The target is the UPF0102 protein DRI71_00315 from Bacteroidota: MINRKRIGDRGEDNAVNFLLANGYEVLQRNFRFGRGEVDIIAQKSEILVFIEVKTRKNTNYGYPETFLSEPQQERIHLAAEEYVIQNKWQGNIRFDIISILWDADTSNFEHFEDAF

The starting antibody Fv, with its heavy (HC) and light (LC) chains each numbered sequentially: VH: EVQLQESGPSLVKPSQTLSLTCSVTGDSIRVLYISWIRKFPGNKLEYMGYIDDLGDTFYHPSLKSRISITRDTSKNQYYLQLNSVTTEDTATYYCASPQLDVWGAGTTVTVSS VL: DIVLTQSPATLSVTPGDSVSLSCRASQSVGVDLHWYQQKSHESPRLLIKYIKSRHSGIPSRFSGSGSGTDFTLSINSVETEDFGMYFCQQSGDDPKTFGGGTKLEIK

Here is the predicted structure of the unmutated complex.
């Protein structure tokens, strides 16, 4: 049993597939600690990456910093800090956003590395 | 390092309550939730349920009327109760911390008169 | 409940053979498919998570593949220490479920 998953959230499945296709190892999904939570934890090379997934409708959305409120960022940082402690990670870490923009029957992925 | 150990009776009579304890040692602050899993004779695994770091539980629907998972964070212990057991509850019971990929050694419980 | 059907139930091989173990889900589990090994008198051990991500310390001869409902665990050049039970497990929907297992045994 890796973790608890929210029922019906298939947008995150697409983000996981995107990461796997781009050479990431997916370590854990929906990691939670107290009030902290993060959608995907992955690793590429020697970088541990904490990823939040945002699904947007087909409109002009702003840059990555507008996808997450400060409280959301703090929740992700709390979860990341705990994960680093639990796994005794001593390497680099990074916080990313994957934005999925749905346009009719298609989806477009934008991966914002080091977004927050 | 985190270790998990199950403890409790190895023999329980039908209609009684099976009570097991999962004790956490080592870096116990890292345990965020505990799952209970059992392995029947014949090697079938059943996920029974879990309790998370907020105290919220999930129970397998087939067990929901008879199962209770609780914890005492001050003792670093987690508990499984299974009411009204039958011989079909004979199994090896494991506690596990999935986010750490740590399992207890398991404890075999036989339900027999 | 999502039913995971593993085949074959038993696979008899000689060390050095390469093998594939199948797991089929009754409905899509997305990418939330994991593989465990359990040897006699031991607790389960995580091998592969999220279809193909090897758990730390797992030899590279173990690999996973598949999507949606059809998944495969491959063992390239089986070693004597690999004999035992193999289970797939899904975490995509509650209740979480295990497959019935494949026993890998020496021929």

All structures and outcomes here are computed predictions, and none has been tested by experiment.

We begin with HC D52K/L54F. HC Asp52 forms salt bridges with target Arg4 and Arg32, and HC Leu54 rests against that same Arg32. Is this variant worse at binding than the starting design? Yes, it is predicted to be far worse. No reliable pose emerges. A lysine facing two arginines would probably be repelled, though the phenylalanine may share the blame. The starting design remains the running best.

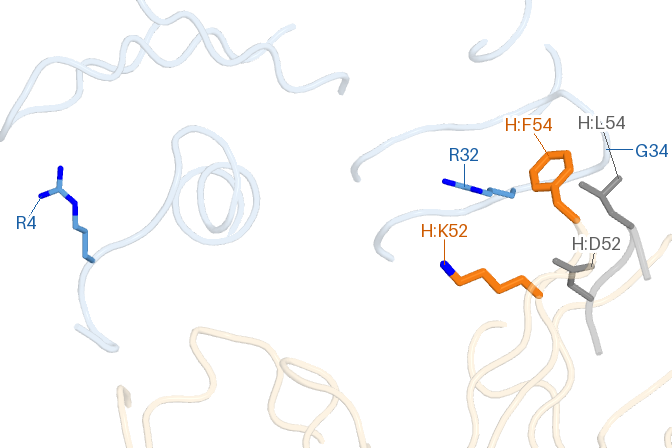
HC D52K/L54F near target Arg4, Arg32 and Gly34, with old side chains gray, new ones orange and target residues blue. Throughout, dashed lines are the polar contacts of just the one model drawn; a bond that most other predictions lack is treated as absent in the text.

LC Y50R replaces a tyrosine that lies across target Val26, Gln28 and Arg29 and hydrogen-bonds to the Arg29 backbone. Can you tell me whether this mutation improves or spoils binding? It is predicted to spoil it badly. The binder can no longer be placed with confidence, plausibly because the ring is gone and a positive charge now sits beside target Arg29.

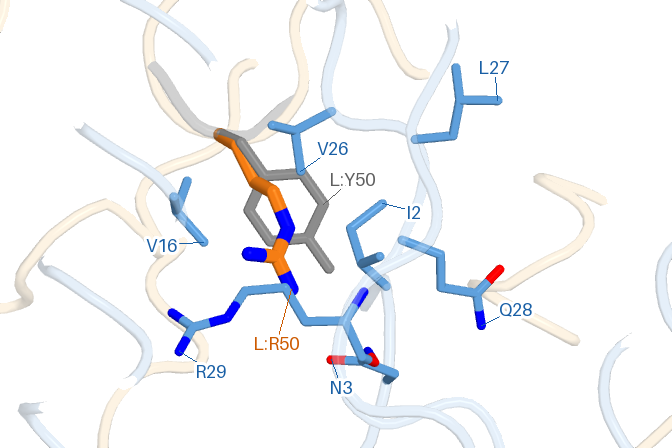
LC Y50R, overlaid on the earlier pose, with target Val26 through Arg29.

In HC Y50R/D53W, the tyrosine has no steady partner, and the aspartate only grazes target Phe33 and Gly34. Does changing them help the binder? No, predicted binding is worse. The pose is uncertain, so contacts cannot tell us whether the added charge or the added bulk is responsible.

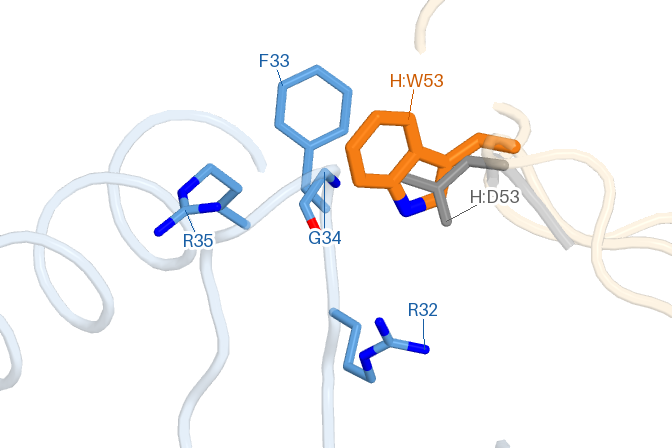
HC D53W, overlaid on the earlier pose, with target Arg32 through Arg35.

HC L32A trims a leucine that touches target Phe31, Phe33 and Gln86. Is this variant worse than the running best? No, it is predicted to bind better, and it becomes the running best. Alanine keeps only the Phe33 contact, and HC Pro98 leaves target Met1, but HC Asp53 now settles against target Phe33 and HC Gln99 hydrogen-bonds to target Gln28. A smaller side chain may let the neighboring loops sit more comfortably.

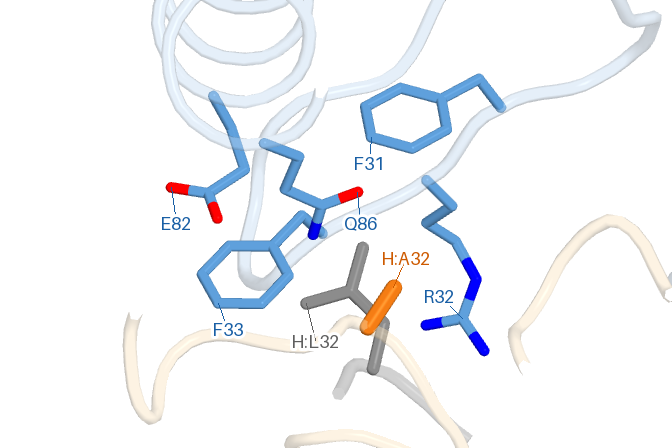
HC L32A beside target Phe31, Phe33 and Gln86.

Now consider LC Y50Q. In the running best, this tyrosine touches target Met1 as well as Val26, Gln28 and Arg29. Would you expect glutamine to improve or spoil binding? The prediction is a large loss, with no dependable pose. Glutamine can form hydrogen bonds, but it probably cannot cover the target's strand as a flat ring does.

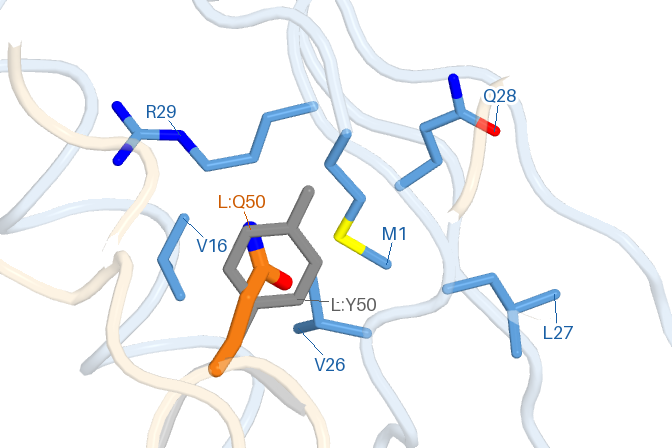
LC Y50Q, overlaid on the earlier pose, with target Met1 and Val26 through Arg29.

HC L100F/LC Y50Q pairs that same tyrosine mutation with a larger residue at HC Leu100, which just brushes target Met1. Does the pair make the binder any better? No, computed binding falls far below the running best, and the pose is unresolved. LC Y50Q is very damaging alone, so we learn only that the phenylalanine does not rescue it.

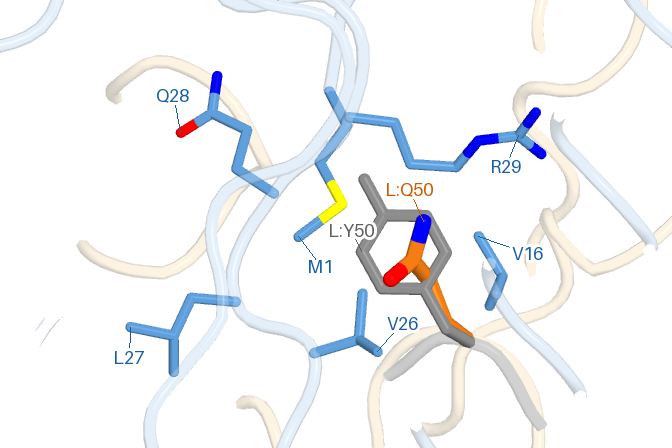
The LC Y50Q half of the pair, overlaid on the earlier pose, near target Met1, Val26 and Arg29.

HC D27Q/LC G92L changes an aspartate that pairs with target Lys88 and a glycine that scarcely reaches target Lys5. Is this variant worse than the running best? Yes, it is predicted to be much worse, and its placement is unreliable. Losing the salt bridge could matter, as could crowding or stiffening the LC loop, but we cannot separate these effects.

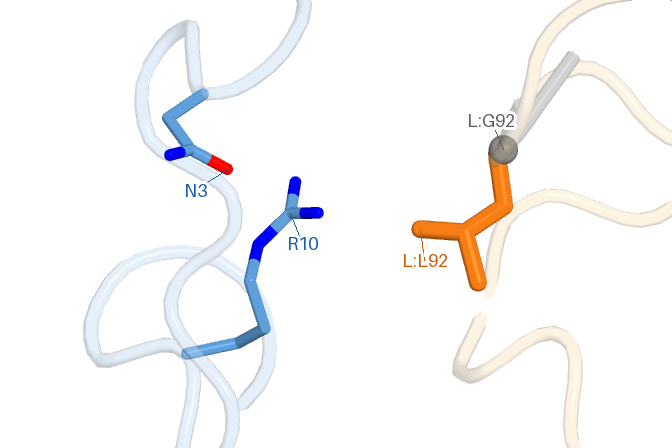
LC G92L near target Asn3 and Arg10.

LC Y50T puts a small hydroxyl-bearing residue where tyrosine spans target Met1, Val26, Gln28 and Arg29. Can you say whether it helps or harms binding? It is predicted to harm it greatly. No clear pose forms, and threonine is presumably too short to reproduce either the ring's packing or its reach.

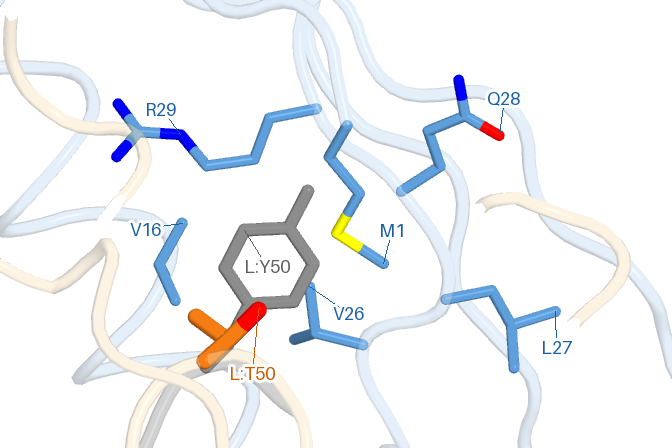
LC Y50T, overlaid on the earlier pose, with target Met1 and Val26 through Arg29.

Take HC Q99K/LC S91T. Both original residues touch target Met1, and the glutamine also hydrogen-bonds to target Gln28. Does binding go up? No, modelled binding drops sharply. HC Lys99 still touches target Gln28 but hydrogen-bonds to Asn87 instead, while LC Thr91 only skims target Asn3. Both positions lose target Met1, as does LC Lys49, which suggests that a looser hold on the target's N-terminus is costly.

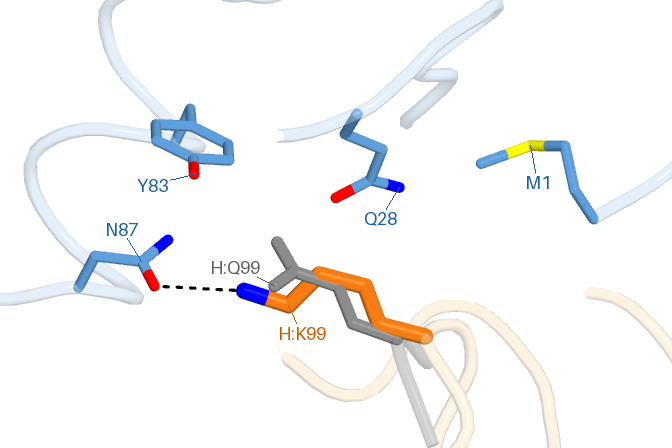
HC Q99K among target Met1, Gln28, Tyr83 and Asn87.

HC A32D places a charge where alanine meets target Phe33. Is this variant worse than the running best? Yes, it is predicted to be worse. Aspartate still touches Phe33, and some contacts appear elsewhere, but HC Asp27 loses its salt bridge to target Lys88 and HC Asp53 comes away from target Phe33. A carboxylate probably pays a price for shedding water beside this aromatic patch.

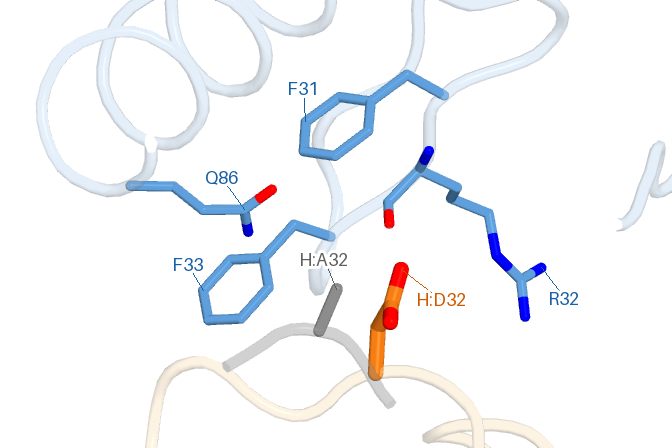
HC A32D beside target Phe31, Phe33 and Gln86.

LC Y50M offers a flexible, nonpolar replacement for the tyrosine covering target Met1, Val26, Gln28 and Arg29. Do you think it improves or spoils binding? In the prediction, it spoils it severely. Methionine touches target Leu27, Gln28 and Arg29, but the hydrogen bond to the Arg29 backbone disappears, the pose shifts and HC contacts are lost too. The tyrosine seems to help position the whole binder.

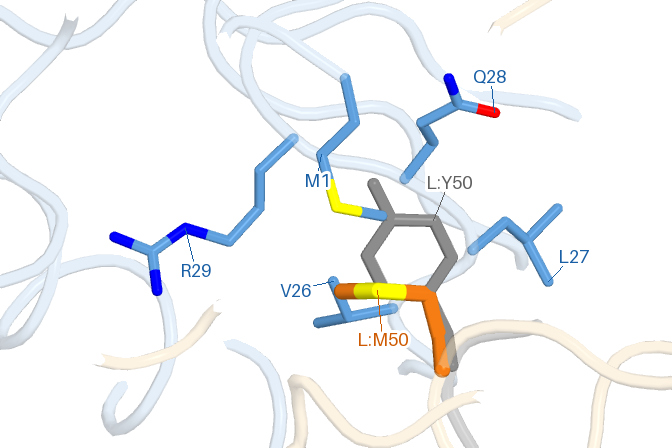
LC Y50M, with the earlier binder overlaid on the variant's pose, near target Leu27, Gln28 and Arg29.

In HC R30E/LC D32N, the arginine pairs with target Glu82, touches Ile85 and hydrogen-bonds through its backbone to Gln86. The aspartate pairs with target Arg29 but lies near the like-charged Asp13. Does this exchange strengthen binding? No, predicted binding is far weaker, with no trustworthy pose. Giving up both salt bridges and pointing an acid at target Glu82 probably outweighs any relief near Asp13.

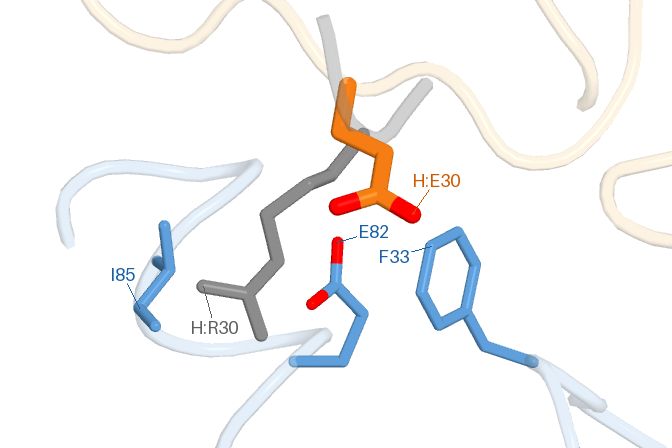
HC R30E, overlaid on the earlier pose, with target Phe33, Glu82 and Ile85.

HC R30P/LC Y50I replaces the arginine paired with target Glu82 and the tyrosine on the target's strand. Is this variant worse than the running best? Yes, it is computed to be worse. HC Pro30 touches target Phe33 and LC Ile50 keeps target Val26 and Arg29, but the Glu82 salt bridge and the Arg29 backbone bond are gone, which may explain the decline. The contacts do not show why it is milder than with the other LC Tyr50 replacements.

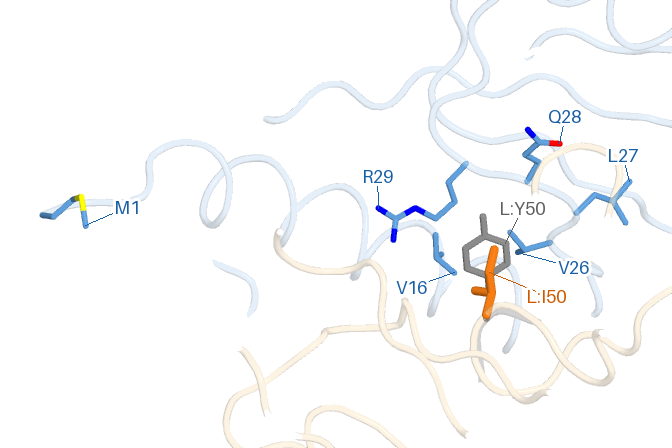
LC Y50I near target Met1 and Val26 through Arg29.

HC Y33E swaps a tyrosine resting on target Ile2 for an acid. Could you tell me whether that tends to improve or spoil binding? It seems to do neither: predicted binding is about the same, and the running best stands. Glutamate gains a salt bridge with target Arg4, while the Ile2 contact and the binder's bonds to target Lys88 and Gln28 are lost. The gains and losses may simply cancel.

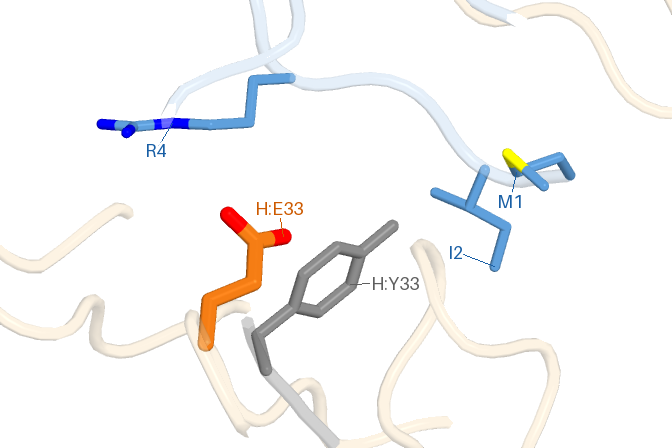
HC Y33E beside target Met1, Ile2 and Arg4.

In HC Y50V/LC H34W, the tyrosine being replaced now touches target Ile2, and the histidine touches target Met1. Does this pair bind better? No, it is predicted to bind far worse. Valine still reaches Ile2, but tryptophan finds no stable contact, LC Lys49 loses target Met1, and LC Lys96 loses target Ile2. Tryptophan may be too large for the space around the N-terminus, although the valine could also contribute.

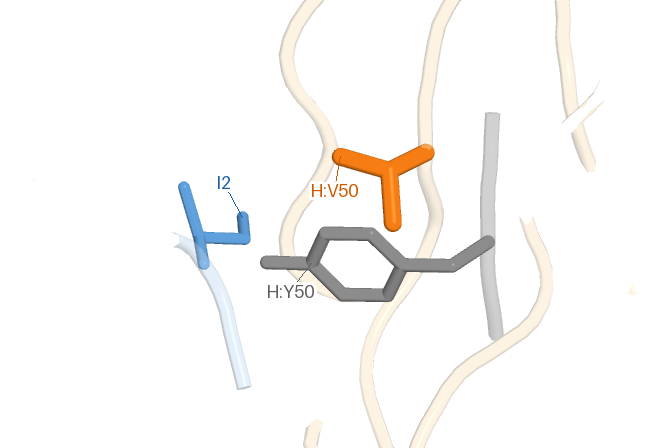
HC Y50V next to target Ile2.

HC A32P/Y33L alters neighbors that touch target Phe33 and Ile2, respectively. Is this variant worse than the running best? No, it is predicted to be better, and both mutations are carried forward. HC Pro32 meets target Phe31 and Gln86, and HC Leu33 keeps Ile2. HC Pro98, HC Leu100 and LC Tyr50 gain contacts with target Met1, Gln86 and Leu27, respectively, though HC Gln99 loses its hydrogen bond to target Gln28. Compact nonpolar residues may fit more snugly here, but neither mutation can be credited alone.

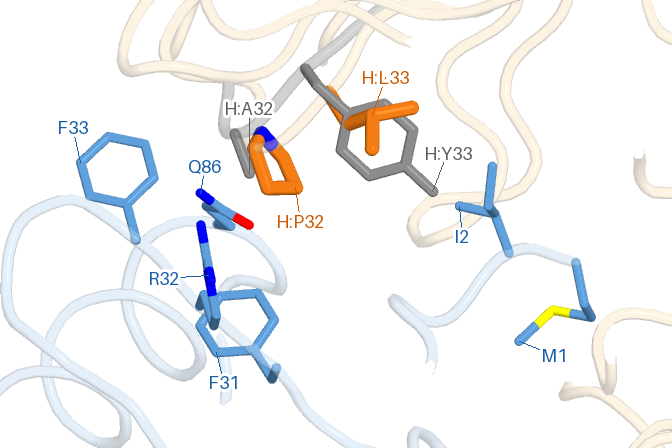
HC A32P/Y33L among target Ile2, Phe31, Phe33 and Gln86.

LC K52Q removes the charge from a side chain lying against target Leu20. Would you say it improves or spoils binding? It is predicted to improve it, and this variant becomes the running best. Glutamine keeps the Leu20 contact, while LC Asp93 loses touch with target Lys5. These contacts do not explain the gain, though a neutral residue may be easier to accommodate beside leucine.

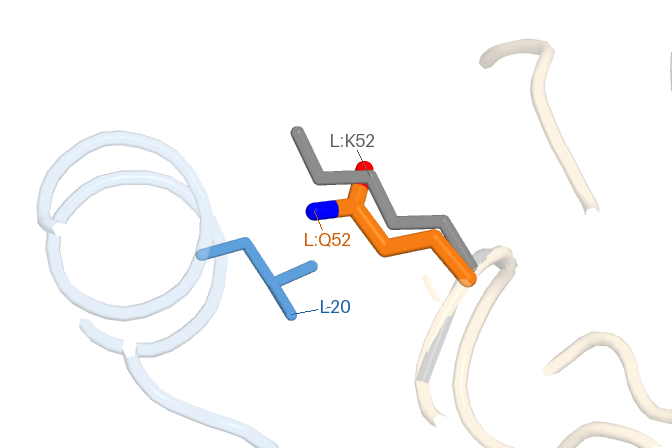
LC K52Q next to target Leu20.

The best design overall carries HC L32P/Y33L and LC K52Q, and is predicted to bind far better than the start: VH: EVQLQESGPSLVKPSQTLSLTCSVTGDSIRVPLISWIRKFPGNKLEYMGYIDDLGDTFYHPSLKSRISITRDTSKNQYYLQLNSVTTEDTATYYCASPQLDVWGAGTTVTVSS VL: DIVLTQSPATLSVTPGDSVSLSCRASQSVGVDLHWYQQKSHESPRLLIKYIQSRHSGIPSRFSGSGSGTDFTLSINSVETEDFGMYFCQQSGDDPKTFGGGTKLEIK

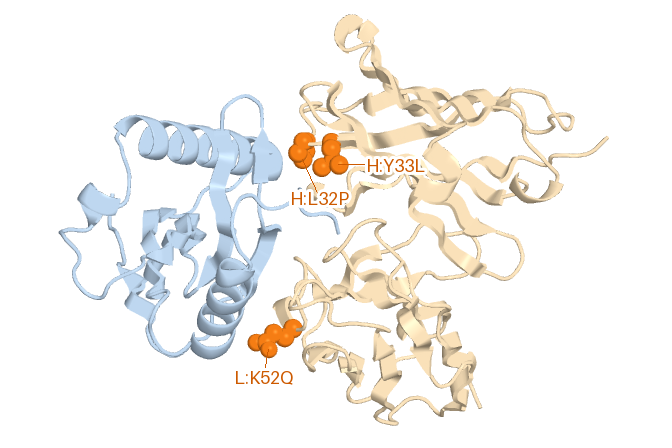
The final complex, with the target pale blue, the binder pale orange and side chains that differ from the start as orange spheres.

So what does this target want from a binder? The predictions favor tyrosine at LC 50, covering the target's strand from Val26 to Arg29 and hydrogen-bonding to its backbone. Every variant with arginine, glutamine, threonine, methionine or isoleucine there fares worse. They also favor a close fit around the target's N-terminus: LC His34, Leu46 and Lys49 surround Met1, LC Tyr36 and Gln89 bond to its backbone, and HC Leu33, Tyr47, Tyr50 and Pro98 enclose Ile2.

The favored design keeps complementary charges, with HC Asp52 facing target Arg4 and Arg32, HC Arg30 facing target Glu82, and LC Asp32 facing target Arg29, although each is tested only in a paired mutation. The predicted gains come with a compact nonpolar residue at HC 32, either alanine or, better, proline together with HC Leu33, and with neutral glutamine at LC 52. The predictions argue against reversing the paired charges, putting an acid at HC 32, or disturbing the residues that cradle target Met1.